# Designing a minibinder against protein NinG

The target is protein NinG, or possibly one domain of it. The site is mostly helical, with exposed hydrophobic side chains among charged ones.

Target sequence: MTLKATRRKCKACREWFKPVMASQLVCSIPCAKAAGQSLKANKRAAERRKETREAKRRLKTRSDHMRDAQKAFNAYIRERDQGRPCISCGRNDGEVRAQAVGGTWDCGHYRSVGASPELRFEPLNAHRQCKRCNRDMSGRVVDYRINLIERIGQAAVDWLEGPHDPKKYTIQDLIEIKLAFTKMKRELEKEKA

Starting minibinder: SVSEVLRRFYEKAKKALERGDREEFEFYFEEFLKYFFKSSNLSREDIELYRKIWRLYFRFRRR

Structure prediction before any mutation:
Amino acid sequence: MTLKATRRKCKACREWFKPVMASQLVCSIPCAKAAGQSLKANKRAAERRKETREAKRRLKTRSDHMRDAQKAFNAYIRERDQGRPCISCGRNDGEVRAQAVGGTWDCGHYRSVGASPELRFEPLNAHRQCKRCNRDMSGRVVDYRINLIERIGQAAVDWLEGPHDPKKYTIQDLIEIKLAFTKMKRELEKEKA
Amino acid sequence: SVSEVLRRFYEKAKKALERGDREEFEFYFEEFLKYFFKSSNLSREDIELYRKIWRLYFRFRRR
């Protein structure tokens, strides 16, 4: 417990040296300067990362929240309709996979988001649809409607086609919608386990 | 019948909400939606119950 430590690694250059006192952490004046500059640079980097995170949080817009809510809703619809054929063409999972090219499923809206924004997050208005029908055949609406009536009934389709009150979504509304459909998807997944 | 089952789930969810029983409300809300989307050829009454239970849900989440 003397101050005569035999050797210590320099904090800057990592070379072994003999310190003249227990508090000496660097082997030379150039190394002391380098260590101070490195510590200052690390502190500045940490401050910049914190500032960037705060700026990104302030910049998250209604559009970003809308996208997140839409993703959660679409994922719920695909989970709800797992095992059901494409609402438009009737192809099942095997047949859609056999079509090759990105044989994943879309969430197809009966009343489009553009024409009927008030039905954007309405589960009766959305059903699992293969990418070919949704993207390549512009939603294939005539077949969609025929099969939708068979699936949910004329009364439900009449309601979808009838008048609906306009909706404006606050950021808080969109956060709540995202949470709701995320939870509902998770609960459906548990039922299958 | 489908409407009888949906009515029962709706009433149980509504009563749970009135008591502040969060877990019971979520259970019957989820059971309602599962049964609703498994059913075919839904009636006008079924659609109305569906709209009502969604109104309860958003009131519950907002408190």

The binder engages through its second and third helices and the loop between them. Below, residues numbered up to 63 are the binder's, and higher numbers are the target's. All structures and binding effects are computed, and none has been tested experimentally.

## Helix 2 and its neighbors

The first candidate, Phe27Lys with Ser40Pro, is predicted to bind tighter than the start and becomes the current lead. Position 27 has no consistent target contact, and residue 40 only grazes Glu150 and Arg151, before and after. Proline may stiffen the loop, but the contacts don't explain the gain.

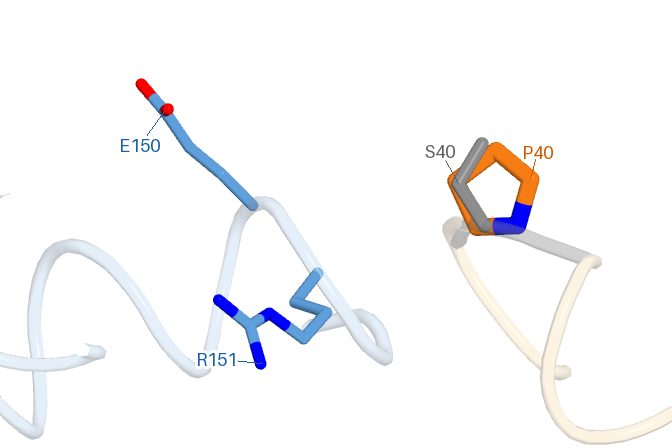
Ser40Pro near Glu150 and Arg151, with the old side chain gray, the new one orange and target residues blue. Only one of the repeated predictions is pictured each time, with dashes for its possible hydrogen bonds; a bond that most other predictions lack is treated as absent in the text.

The Glu30Phe and Arg61Leu variant looks like a better binder in the model and takes over as the current lead. Glu30 sat beside the like-charged Glu187, whereas phenylalanine lies against Met184, Glu187, Leu188 and Glu191. Leu61 trades a salt bridge to Glu176 for packing against Glu176, Leu179 and Ala180. Less repulsion and more buried nonpolar surface could both help.

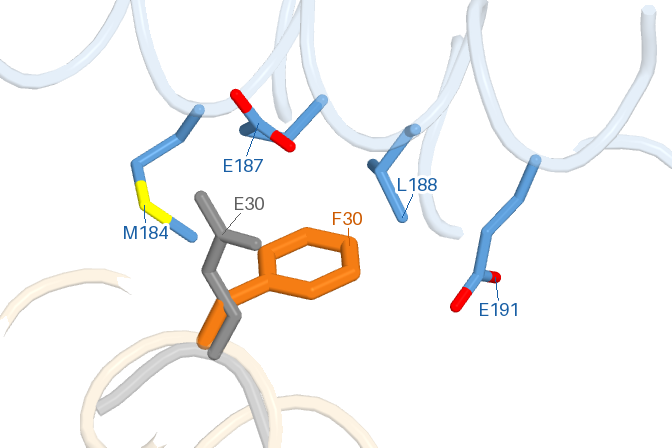
Glu30Phe with Met184, Glu187, Leu188 and Glu191.

My read on Lys34Arg with Tyr57Arg is a predicted loss in affinity. Arg34 keeps the Glu191 salt bridge without lysine's packing. Arg57 leaves Ala180 to pair with Glu176, and the binder shifts. The new charge pair apparently cannot repay the lost contacts.

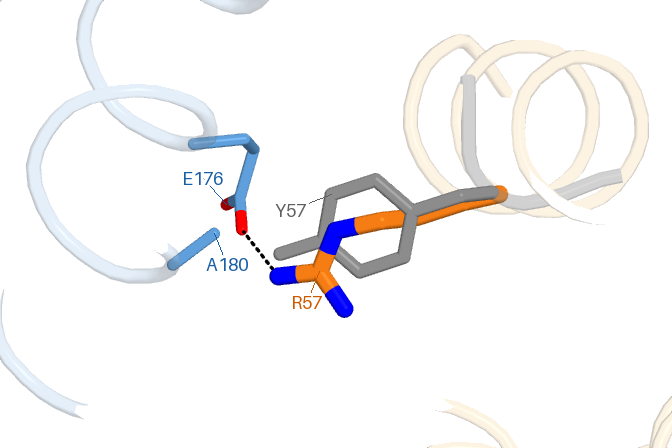
Tyr57Arg with Glu176 and Ala180, the old binder laid onto the new pose.

## The loop and its flanks

Flagging Leu42Pro with Tyr50Phe: predicted to be far looser than the current lead. Position 42 loses its backbone hydrogen bond to Ile152, plausibly because proline has no amide hydrogen. Phe50 loses tyrosine's hydrogen bond to Glu122 and rests against Pro123 and Leu124. The pose moves, and either swap could be responsible.

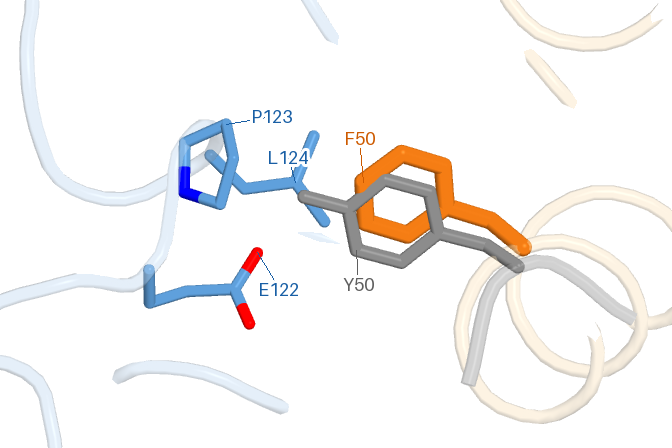
Tyr50Phe with Glu122, Pro123 and Leu124.

The Pro40Ile and Phe58Tyr variant is modeled as a worse binder. A backbone hydrogen bond from Pro40 to Gly153, present since the second candidate, disappears. Tyr58 keeps phenylalanine's contacts with Glu176 and Ile177 but loses Ala180. Altered loop shape or the added hydroxyl may be the cost.

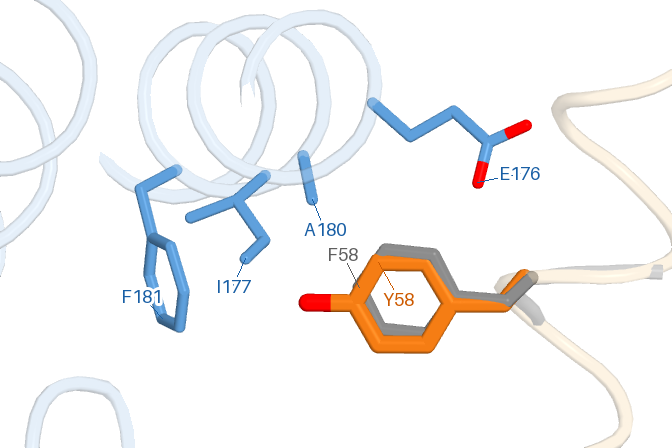
Phe58Tyr with Glu176, Ile177, Ala180 and Phe181.

For Phe37Tyr with Arg51Phe, the prediction is a large loss in affinity, with no reliable bound arrangement. Phe37 sat against Arg80, Pro123 and Leu124, where a hydroxyl may not fit. Arg51 lay against Trp159, an aromatic partner that generally suits arginine.

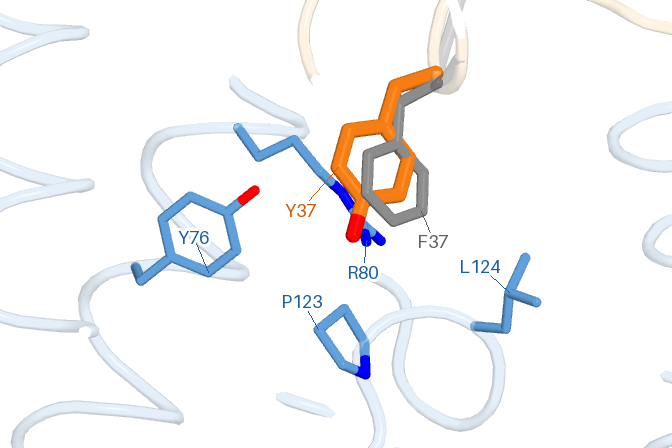
Phe37Tyr laid onto the earlier pose, with Tyr76, Arg80, Pro123 and Leu124.

Glu26Asp with Ile47Tyr is expected to bind far more loosely, and the model cannot place it confidently. Shorter aspartate may not reach Lys183, the salt-bridge partner of Glu26. Tyrosine may crowd the space isoleucine filled against Ala155, Ala156 and Trp159.

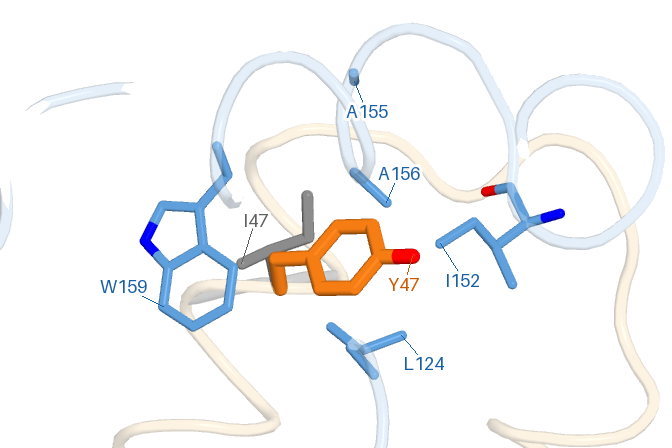
Ile47Tyr laid onto the earlier pose, with Leu124, Ile152, Ala155, Ala156 and Trp159.

The Asn41Asp and Trp54Met variant is a better binder by prediction and becomes the current lead. Residue 41 still only skims Ile152, Gly153 and Gln154. Trp54 touched Phe181, while Met54 meets Met184, and Tyr57 gains a hydrogen bond to the Ala180 backbone. Flexible methionine may let helix 3 settle better, though neither swap is isolated.

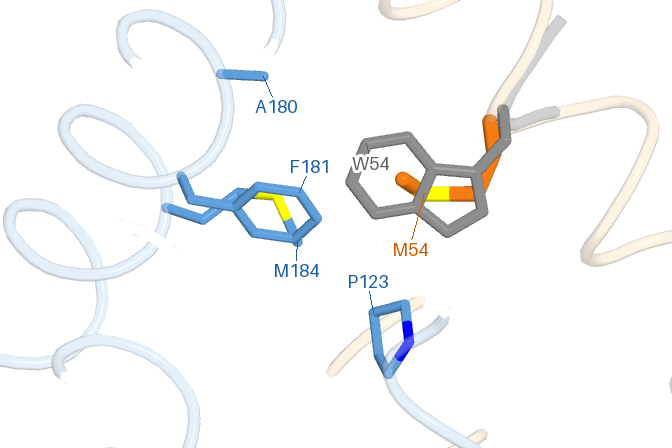
Trp54Met with Pro123, Ala180, Phe181 and Met184.

## The faces against Glu122 and Met184

I read Phe30Trp with Tyr50Val as a large predicted loss, with no dependable pose. Tryptophan may be too bulky where phenylalanine lay against Lys183, Met184 and Glu187. Valine gives up tyrosine's reach toward Glu122 and Leu124 and is less suited to a helix.

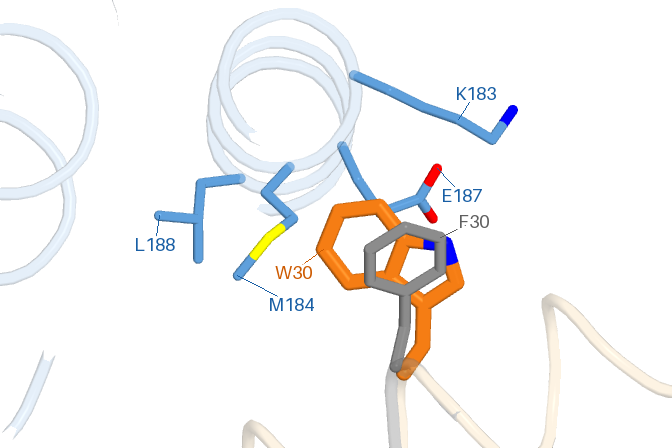
Phe30Trp laid onto the earlier pose, with Lys183, Met184, Glu187 and Leu188.

Flagging Ser43Thr with Tyr50Leu: indistinguishable from the current lead in predicted binding, so the lead stays. Residue 43 remains marginal at Ala155. Leu50 loses the Glu122 hydrogen bond and the Leu124 contact, but Ile47 now reaches Leu124, perhaps compensating.

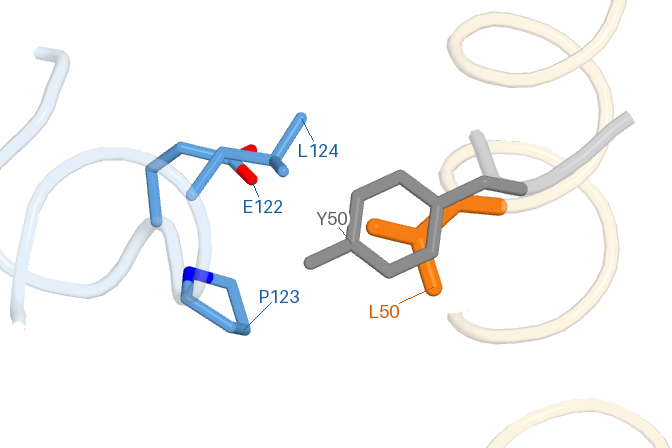
Tyr50Leu with Glu122, Pro123 and Leu124.

The Lys34Glu and Phe58Asp variant looks like a much worse binder in the model, which finds no convincing pose. Glutamate replaces the partner of Glu191 with a like charge. Aspartate removes the ring covering Glu176, Ile177 and Ala180 and brings another acid near Glu176. Repulsion is plausible at both positions.

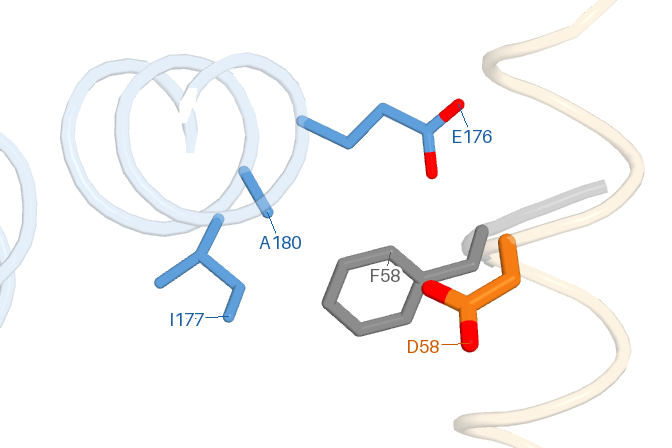
Phe58Asp laid onto the earlier pose, with Glu176, Ile177 and Ala180.

Leu33Phe with Tyr50Leu gives a large predicted drop in affinity and no trustworthy placement. Since Leu50 was tolerated alongside Thr43, suspicion falls on Phe33, whose ring may not fit where leucine met Met184.

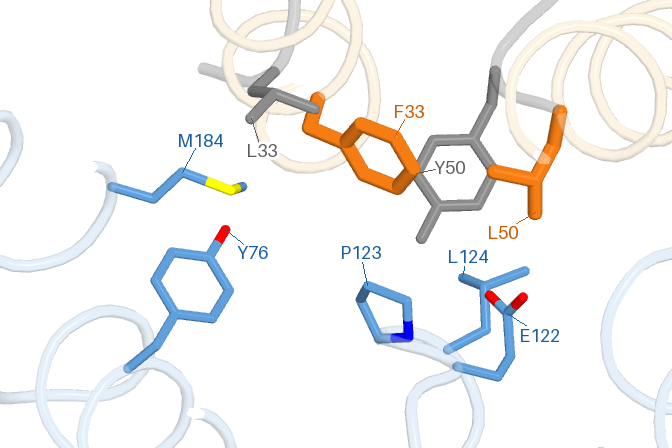
Tyr50Leu and Leu33Phe with Tyr76, Glu122, Pro123, Leu124 and Met184.

Leu33Pro with Arg62Gln is predicted to be looser than the current lead. Pro33 loses the Met184 contact and probably distorts helix 2. Gln62 still lies against Glu176, but a hydrogen bond replaces the salt bridge.

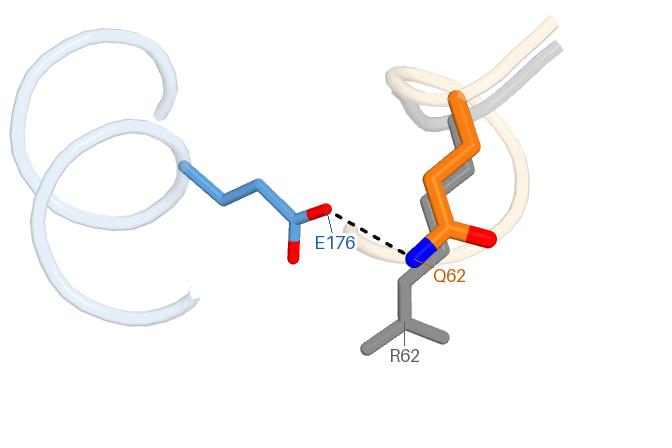
Arg62Gln with Glu176.

The Phe29Met and Tyr50Asn variant is modeled as a far worse binder, without a credible pose. Phe29 only brushed Met184, though it may support the binder's fold. Small, polar asparagine probably cannot replace tyrosine's packing near Leu124.

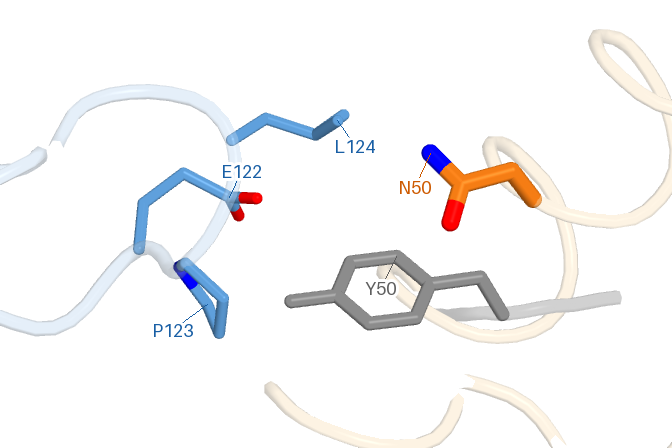
Tyr50Asn with Glu122, Pro123 and Leu124.

My read on Arg8Phe with Tyr50Phe is no real difference in predicted affinity, and neither swap is kept. Position 8, on helix 1, makes no lasting target contact. Phe50 gives up Glu122 and Leu124 for Pro123, while Ile47 again picks up Leu124. The tyrosine hydroxyl seems dispensable, which points to Leu42Pro in the earlier pairing, although the lead has since changed.

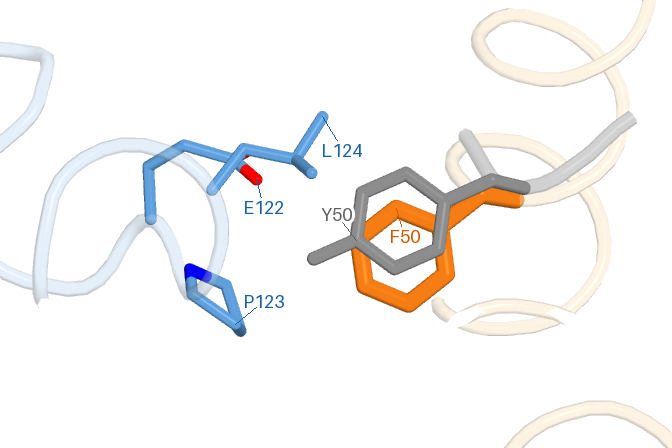
Tyr50Phe with Glu122, Pro123 and Leu124.

## The patches at Ala180 and Pro123

Flagging Lys34Asn with Leu61Met: predicted binding is level with the current lead, which stands. Asn34 drops the Glu191 salt bridge, while Met61 keeps leucine's contacts with Leu179 and Ala180 and adds Lys183. Either the bridge matters little or methionine offsets its loss.

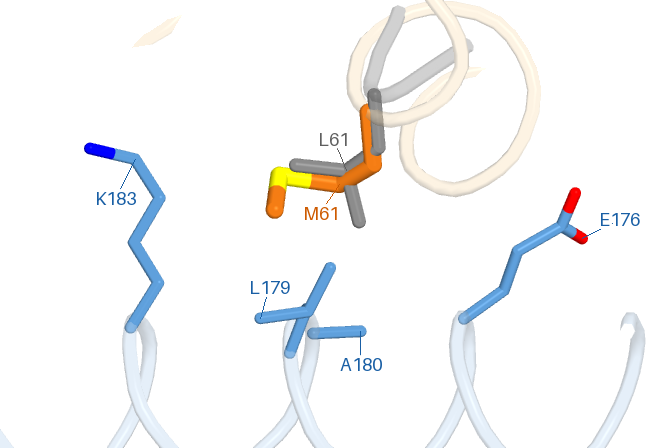
Leu61Met with Glu176, Leu179, Ala180 and Lys183.

The Tyr57Asp and Phe58Leu variant looks like a worse binder in the prediction. Asp57 loses tyrosine's hydrogen bond and its packing against Ala180, Lys183 and Met184. Leu58 keeps Ala180 but loses Glu176 and Ile177. The smaller side chains seem to leave this surface poorly covered.

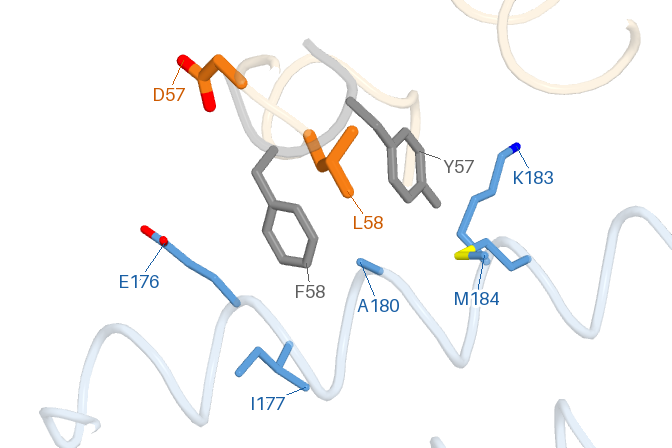
Phe58Leu and Tyr57Asp with Glu176, Ile177, Ala180, Lys183 and Met184.

For Phe37Val with Ile47Asn, I read a large predicted loss, and no pose is reliable. Valine probably cannot span Arg80, Pro123 and Leu124 as phenylalanine did. Asparagine puts a polar group where isoleucine met the nonpolar Ala155, Ala156 and Trp159.

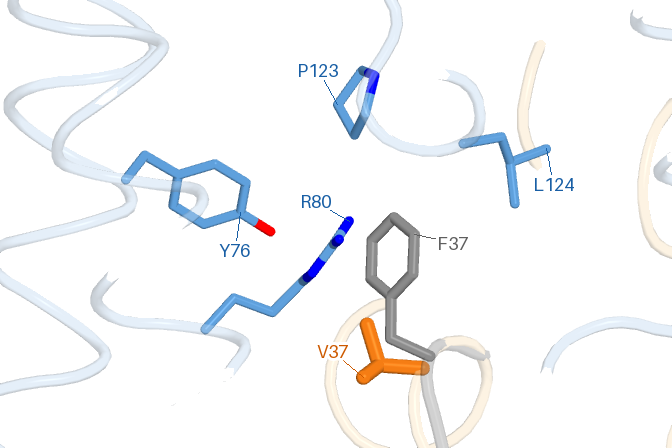
Phe37Val laid onto the earlier pose, with Tyr76, Arg80, Pro123 and Leu124.

## What the target wants

The best design carries Phe27Lys, Glu30Phe, Ser40Pro, Asn41Asp, Trp54Met and Arg61Leu. It is predicted to bind far better than the start, with a confidently modeled interface.

Final sequence: SVSEVLRRFYEKAKKALERGDREEFEKYFFEFLKYFFKSPDLSREDIELYRKIMRLYFRFLRR

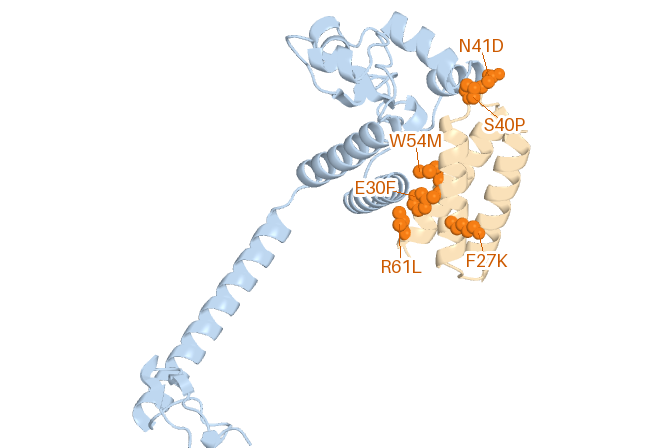
The final complex, with the target pale blue, the binder pale orange and side chains that differ from the start as orange spheres.

The predictions favor well-fitted nonpolar coverage of the target from Ile177 to Met184. The binder supplies this with Phe30, Leu33, Met54, the rings of Tyr57 and Phe58, and leucine or methionine at 61. Phe36 and Phe37 cover the Leu124 region, while Ile47 and Arg51 meet Trp159. Position 50 appears to need a sizable hydrophobic side chain more than a hydrogen bond.

The models also favor keeping the loop's backbone bonds, Pro40 to Gly153 and Leu42 to Ile152. Complementary charges complete the interface: Glu26 with Lys183, Arg62 with Glu176, and the seemingly optional Lys34 with Glu191.

The predictions argue against acids facing Glu176, Glu187 or Glu191, proline at 33 or 42, extra bulk at 30, 33, 37 or 47, and small or polar replacements for the hydrophobic contacts. Because every candidate pairs two swaps, these preferences for individual positions remain inferences.